Side-chain substitutions in a minibinder against a heme NO-binding domain

The target was a heme NO-binding domain-containing protein from Sphingomonadales.

Target sequence: MKGFIFSELLLFMEEKQSALFVEEVIAAADLPNDAAFSRIGAYPTAYALLLVSAASKLSGIPAAALCEEFGTFLFGRFVVLYPDIMASYASAESMLEHVRGHIHEDMKVLYPDATPPEVTATSEDGDCIVEYRSHRPLAHIAFGLIRGCLEHFGDNRKIEWISRSESGDAATFRIAG

Starting binder sequence: MAGMSSSDRVAARAEERERRREETHRELKALLSSNGNISILSYLIYSVFGDDDGDDDDDDDSDDDRRLARRLLSEDR

The two are predicted to dock like this:
Amino acid sequence: MKGFIFSELLLFMEEKQSALFVEEVIAAADLPNDAAFSRIGAYPTAYALLLVSAASKLSGIPAAALCEEFGTFLFGRFVVLYPDIMASYASAESMLEHVRGHIHEDMKVLYPDATPPEVTATSEDGDCIVEYRSHRPLAHIAFGLIRGCLEHFGDNRKIEWISRSESGDAATFRIAG
Amino acid sequence: MAGMSSSDRVAARAEERERRREETHRELKALLSSNGNISILSYLIYSVFGDDDGDDDDDDDSDDDRRLARRLLSEDR
């Protein structure tokens, strides 16, 4: 996970609670890097899980709910930071199709051994069925990102869980309205 | 800094995090603009879900991450 994503995670916690809460979360997580993230550095996904675990214990909010809310927050941050790019897509499905069709080739330009997530979106009886698979146990963040994507387009459909692996590395969602 | 309160230090660190975050996003925009063949959406998604240095499947840390995630997610049930 890239260092700037952790910076957004800490911002999410700061906005949800306080700057003091962020200090308490960092202390409780006791990360090897003391939550010192460089912008483009890569860090273990476990650091995000440990920060969320600490935030969950201190706030009483379930960890999965925090991950989903963070995903939605993060998508909103991408819209603020890259408004012209996010506005260039016609729908949530067009963004999902772009990720499916391009992410593997695009990332191999920078990272020859890249293993990005696998995402498909298919129509089934008027619903959109999203299949998600990744090497990382982040399906709740993926759920939140897709929810944020629907909100960005003013799409009133709801995203729901159909199935998920216990570790969160695979899931099926349904977007239905 | 003998006169700085605990709340003043918390506020100062929050301001520094904001300053560094703003600098980071300016640099990311410059990097992505100079690499015009790479989709910004692809880069943003990979930044969340991508690998650190490639596959390290021989390491117990991968199994530890899955165990940690499983424990955290089961508390919602």

All structures and changes in binding described here were computational predictions, not laboratory measurements.

1. The binder loop substitutions I38V and S39Y gave a poorer predicted binder than the starting design, which remained the incumbent. I38 had rested against target V109 and L110, whereas the shorter valine only grazed target H98 and D106. Tyrosine reached target D106 and V109 but gave up the serine's hydrogen bond to H98. Binder Y43 also parted from target M107 and L110, suggesting that this hydrophobic patch was less well covered.

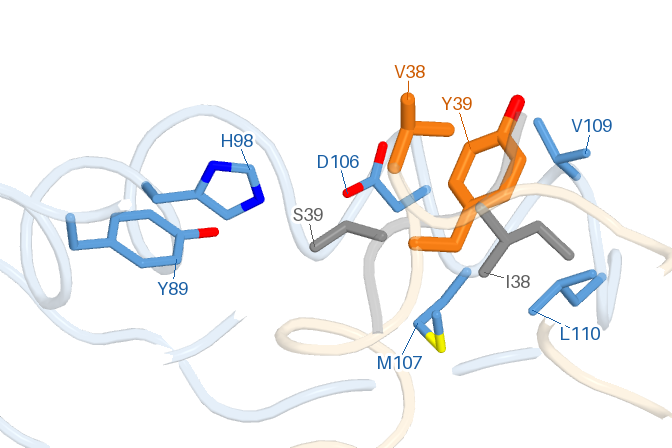
Binder substitutions I38V and S39Y, with old side chains in gray, new ones in orange and target residues, including H98, D106, V109 and L110, in blue. In every panel, a dashed line is a polar contact in that particular model; the text counts only contacts that most of the models share.

2. L44W and Y46H, in binder helix 2, were predicted to be beneficial, and this design became the incumbent. Tryptophan kept the leucine's contacts with target F4, F78 and Y82 and extended to L74, R77 and L81. Histidine retained target M107, Y111 and P116 but not A114. The broad indole plausibly filled an aromatic, largely nonpolar pocket more completely, although neither substitution was tested alone.

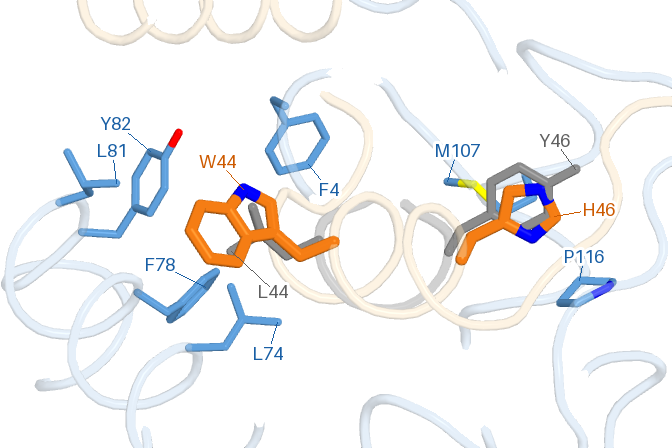
L44W and Y46H among target F4, L74, F78, L81, Y82, M107 and P116.

3. R21E in helix 1, with L41V in helix 2, made a much poorer predicted binder than the incumbent. Glutamate turned a like-charge approach to target R77 into a salt bridge, but lost the arginine's packing against target S7 and L11. Valine fell short of target V99, and binder V10 and R13 lost packing against target E23. The new charge pair apparently could not make up for the lost surface.

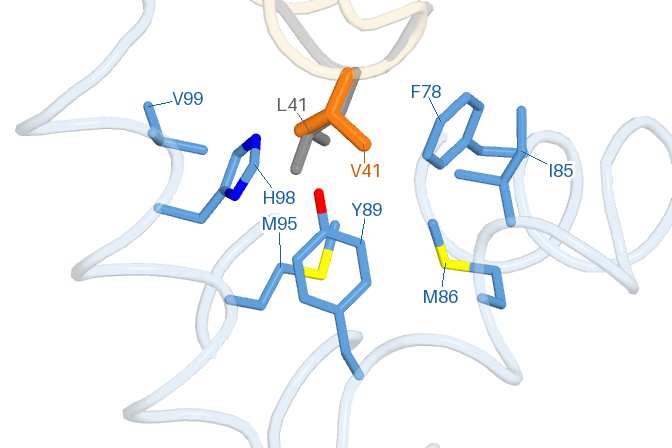
L41V with target F78, Y89, M95 and V99.

4. R17L in helix 1 and V48F in helix 2 were predicted to be strongly deleterious. R17 had formed salt bridges with target E14 and E23 and touched V22, while leucine met only target L10. Phenylalanine kept the valine's contact with target I5 and added L74, but binder W44 lost target R77. Lost charge pairing or crowding beside the tryptophan may have outweighed new backbone hydrogen bonds to target S134 and R136.

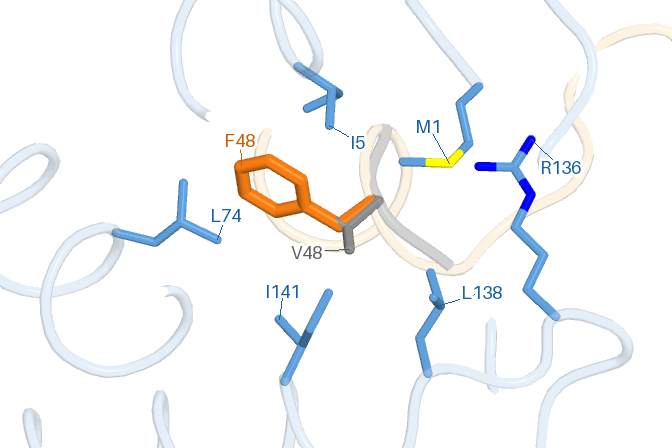
V48F with target M1, I5, L74 and R136.

5. The design carrying L31I and L32P, late in helix 1, was a poorer predicted binder. The leucines had only brushed target I40 and L110, respectively, and neither replacement made a lasting contact. With so little direct contact at stake, the cost may have lain in the binder's fold, since proline interrupts helical hydrogen bonding and isoleucine favors helices less than leucine does.

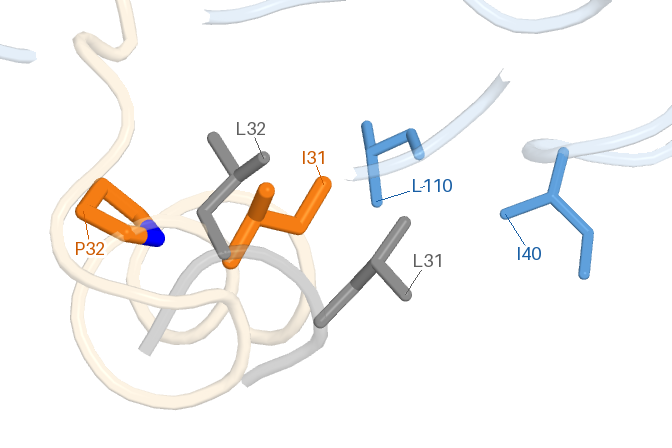
L31I and L32P with target I40 and L110.

6. L28V in helix 1 and R66A in helix 3 were predicted to be neutral and were not retained. Valine lay against target F4, as leucine had. Alanine gave up the arginine's salt bridge to target D169 and most of its contact with S167, suggesting that these interactions were dispensable.

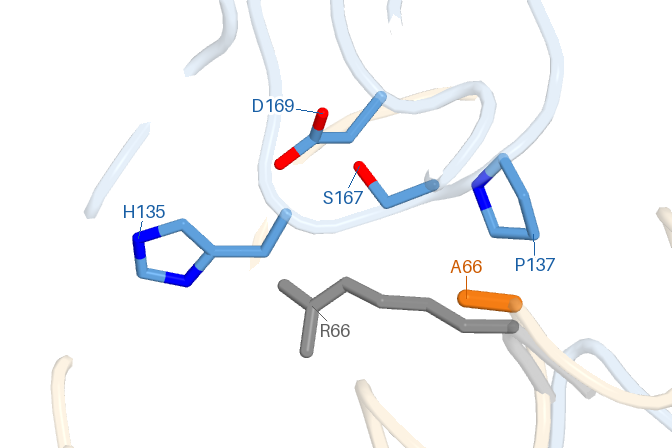
R66A with target H135, P137, S167 and D169.

7. F49Y and G50F, where helix 2 ran into a loop, produced a far poorer predicted binder. F49 had occupied a pocket lined by target P117, Y132, L138, I141, A142 and L145. Tyrosine hydrogen-bonded to the backbone there but lost packing against I141, A142 and L145. F50 reached target M1 and Y111, while binder D51 lost its backbone hydrogen bond with target T115. Burying a hydroxyl in a nonpolar pocket and removing a flexible glycine were both plausible costs.

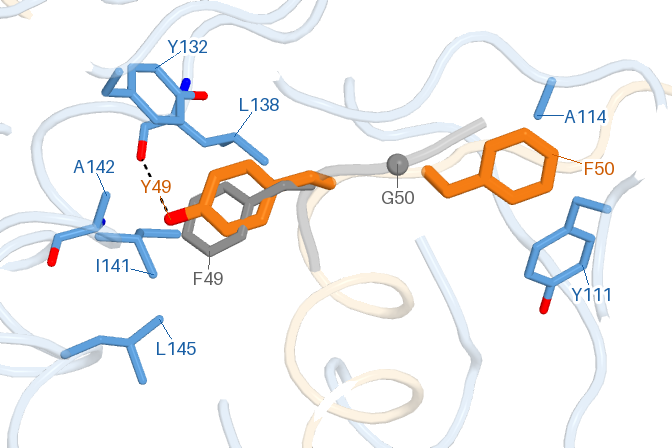
F49Y and G50F with target Y111, Y132, L138, I141, A142 and L145.

8. R21K in helix 1 and S39L in the following loop were predicted to be severely deleterious. In the incumbent, R21 lay across target S7 and L11, and S39 hydrogen-bonded to target H98. The altered binder could not be placed reliably on the target, so no new contacts were available to explain the result.

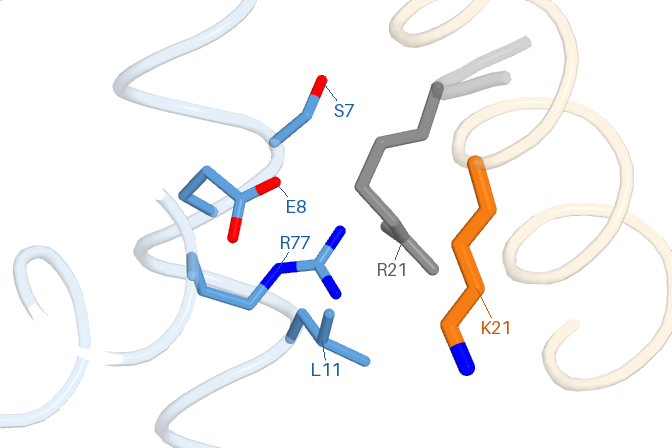
R21K with target S7, E8, L11 and R77.

9. With R13W and R20K in helix 1, the design was a much poorer predicted binder. Tryptophan forfeited the salt bridge from R13 to target E23 and found no stable partner, while position 20 had no persistent contact before or after. Binder V10 and R17 also lost their interactions with E23, so this end of the helix appeared to have loosened from the acidic patch.

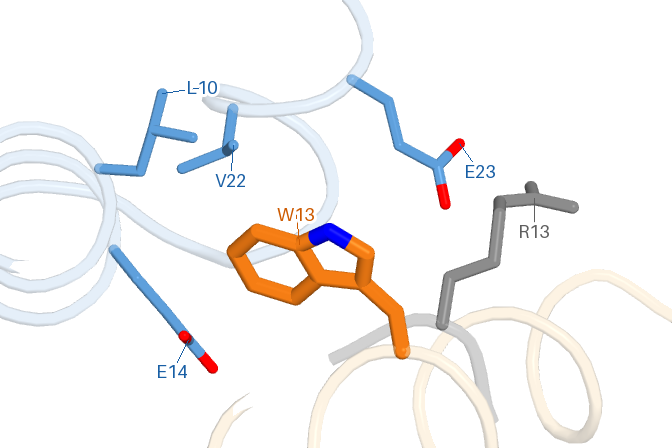
R13W with target L10, E14, V22 and E23.

10. I38K in the loop and L68I in helix 3 were predicted to be neutral, leaving the incumbent in place. Position 38 moved from target V109 and L110 to Y89 and H98, perhaps exchanging one useful surface for another. Isoleucine at position 68 kept target L49 but lost L50.

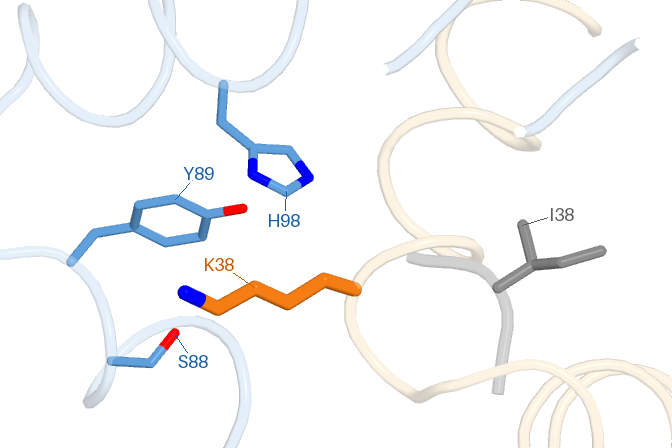
I38K with target S88, Y89 and H98, the old binder superimposed on the new pose.

11. D53Y, in the acidic loop after helix 2, and L72Y, in helix 3, gave neither a better nor a poorer predicted binder. Either side chain at position 53 merely skimmed target D113. Y72 kept the leucine's contact with target S53 but lost A63, which binder L73 took up, possibly in compensation.

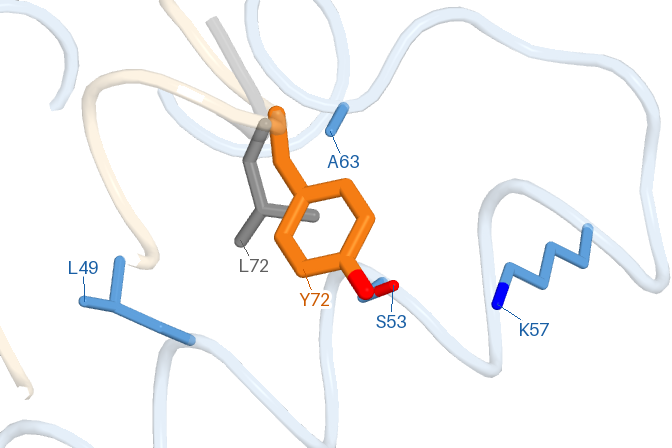
L72Y with target L49, S53, K57 and A63.

12. T24V in helix 1 and S47K in helix 2 were predicted to be highly deleterious. Valine preserved the threonine's contacts with target F4 and R39. S47 had fitted against target K2, F4 and I5, pairing its backbone with that of K2. Lysine gained target Y111, but lost the backbone pairing and I5 and brought a positive charge close to K2. Its bulk and charge were the likelier cause, though the pair was not separated.

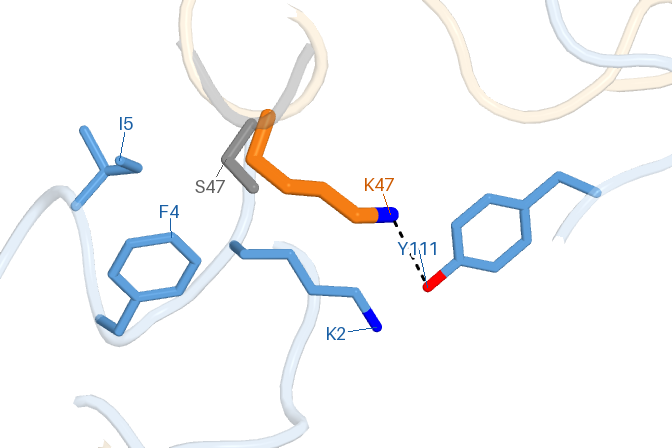
S47K with target K2, F4, I5 and Y111.

13. R17K in helix 1 and Y43F in helix 2 yielded a far poorer predicted binder. Lysine made only glancing contact with target E14, where arginine had bridged E14 and E23, and binder V10 came away from target A19, L20 and E23. Phenylalanine kept the tyrosine's contacts with target F4, M107 and L110. This suggested a need for arginine's broad guanidinium group, without excluding a role for the tyrosine hydroxyl.

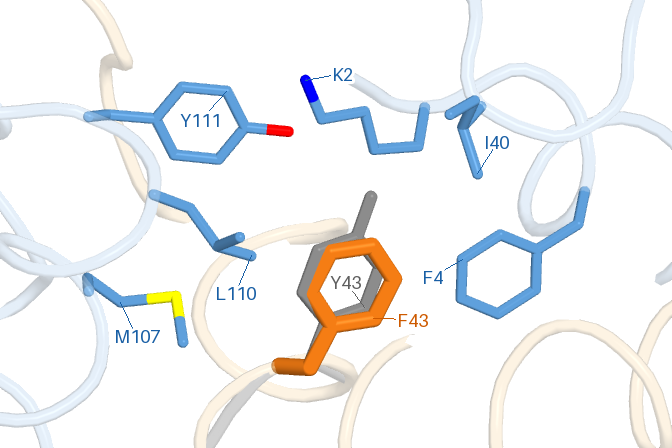
Y43F with target F4, M107, L110 and Y111.

14. L41F in helix 2 and R70L in helix 3 were predicted to be neutral and were not carried forward. Phenylalanine kept target F78, M95 and V99 and exchanged Y89 for H98, so that site seemed to accept a larger hydrophobic group. L70 still touched target E166, though without the arginine's salt bridge.

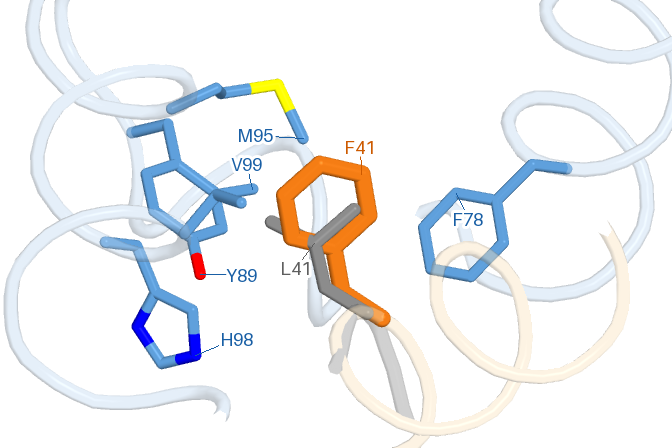
L41F with target F78, Y89, M95, H98 and V99.

15. S47L in helix 2, with R77Y at the binder's C-terminus, made a much poorer predicted binder. Leucine still touched target K2, F4 and I5 but lost the backbone hydrogen bond to K2. Tyrosine reached target P62 from a previously unengaged position. As in design 12, a larger residue at position 47 accompanied loss of the backbone pairing and of the contact between binder W44 and target R77, suggesting a limit on size regardless of charge.

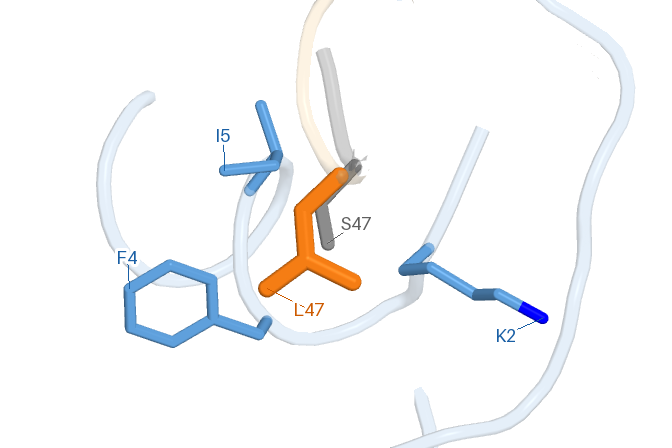
S47L with target K2, F4 and I5.

16. T24L in helix 1 and R66A in helix 3 were predicted to be beneficial, and joined L44W and Y46H in a new incumbent. Leucine kept target F4 and R39 and also reached target I40, while binder Y43 gained target Y111. The salt bridges from binder R66 to target D169 and from binder E27 to target R39 disappeared. Because R66A had also appeared in the neutral design 6, wider nonpolar contact at position 24 was the more likely explanation, although T24L was never tested alone.

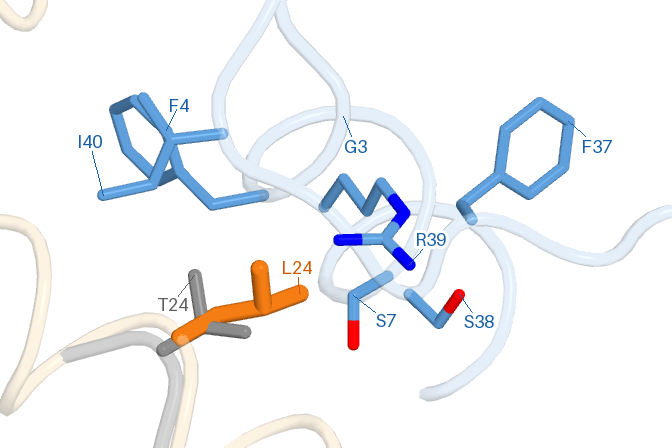
T24L with target F4, S38, R39 and I40.

17. I40M and Y43G, both in binder helix 2, were predicted to be strongly deleterious relative to the new incumbent. Methionine kept target Y82 and I85 but lost F78. Y43 had spanned target K2, F4, M107, L110 and Y111, hydrogen-bonding to the last, whereas glycine scarcely reached M107 and L110. Removing the ring probably left a gap, and glycine may also have destabilized the helix.

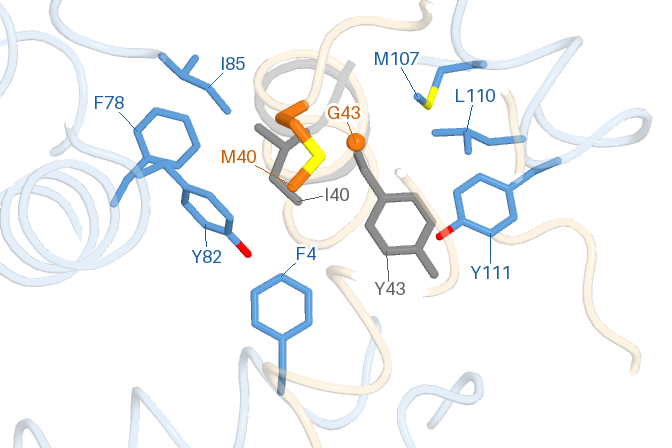
I40M and Y43G with target F4, F78, Y82, I85, M107, L110 and Y111.

18. D53S and D58A, in the acidic loop, were predicted to be neutral, and the incumbent stood. Serine hydrogen-bonded to the backbone of target D113, a residue the aspartate had only grazed, while position 58 stayed unengaged. A hydrogen bond from a presumably flexible, solvated loop may have offered little net gain.

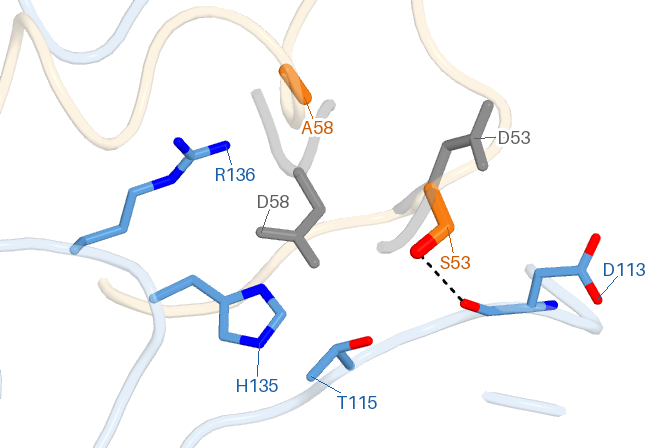
D53S and D58A with target D113, T115, H135 and R136.

The best design overall was design 16, which carried T24L, L44W, Y46H and R66A. It was a better predicted binder than the starting design, and its interface was modelled with confidence.

Final binder sequence: MAGMSSSDRVAARAEERERRREELHRELKALLSSNGNISILSYWIHSVFGDDDGDDDDDDDSDDDARLARRLLSEDR

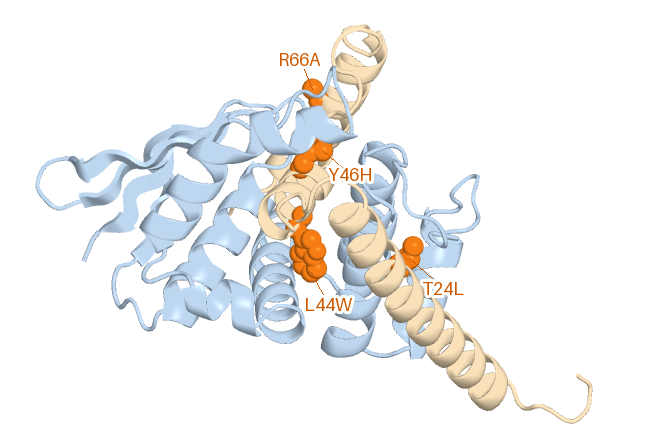
The whole final complex, with the target in pale blue, the binder in pale orange and the side chains changed from the start as orange spheres.

The predictions favored a binder centered on a largely hydrophobic helix 2, although paired substitutions left each positional preference an inference. That helix was best served by tryptophan at 44 against target F4, F78 and Y82, an aromatic ring at 43 against target M107 and L110, and phenylalanine at 49 in the nonpolar pocket around target L138 and L145. Isoleucine suited position 40, leucine or phenylalanine 41, and histidine 46, with a small serine at 47 and glycine at 50. On helix 1, the predictions favored leucine at 24, arginines at 13 and 17 facing the acidic patch of target E14 and E23, and arginine at 21 across target S7 and L11.

Binder positions 53, 58, 66, 68, 70 and 72 tolerated the changes tried, including loss of salt bridges from helix 3. The changes to avoid, as predicted, were bulk at 47 or 50, a hydroxyl at 49, shortened side chains at 38, 41 or 43, proline within helix 1, and replacement of the arginines at 13, 17 and 21, even by lysine at the latter two.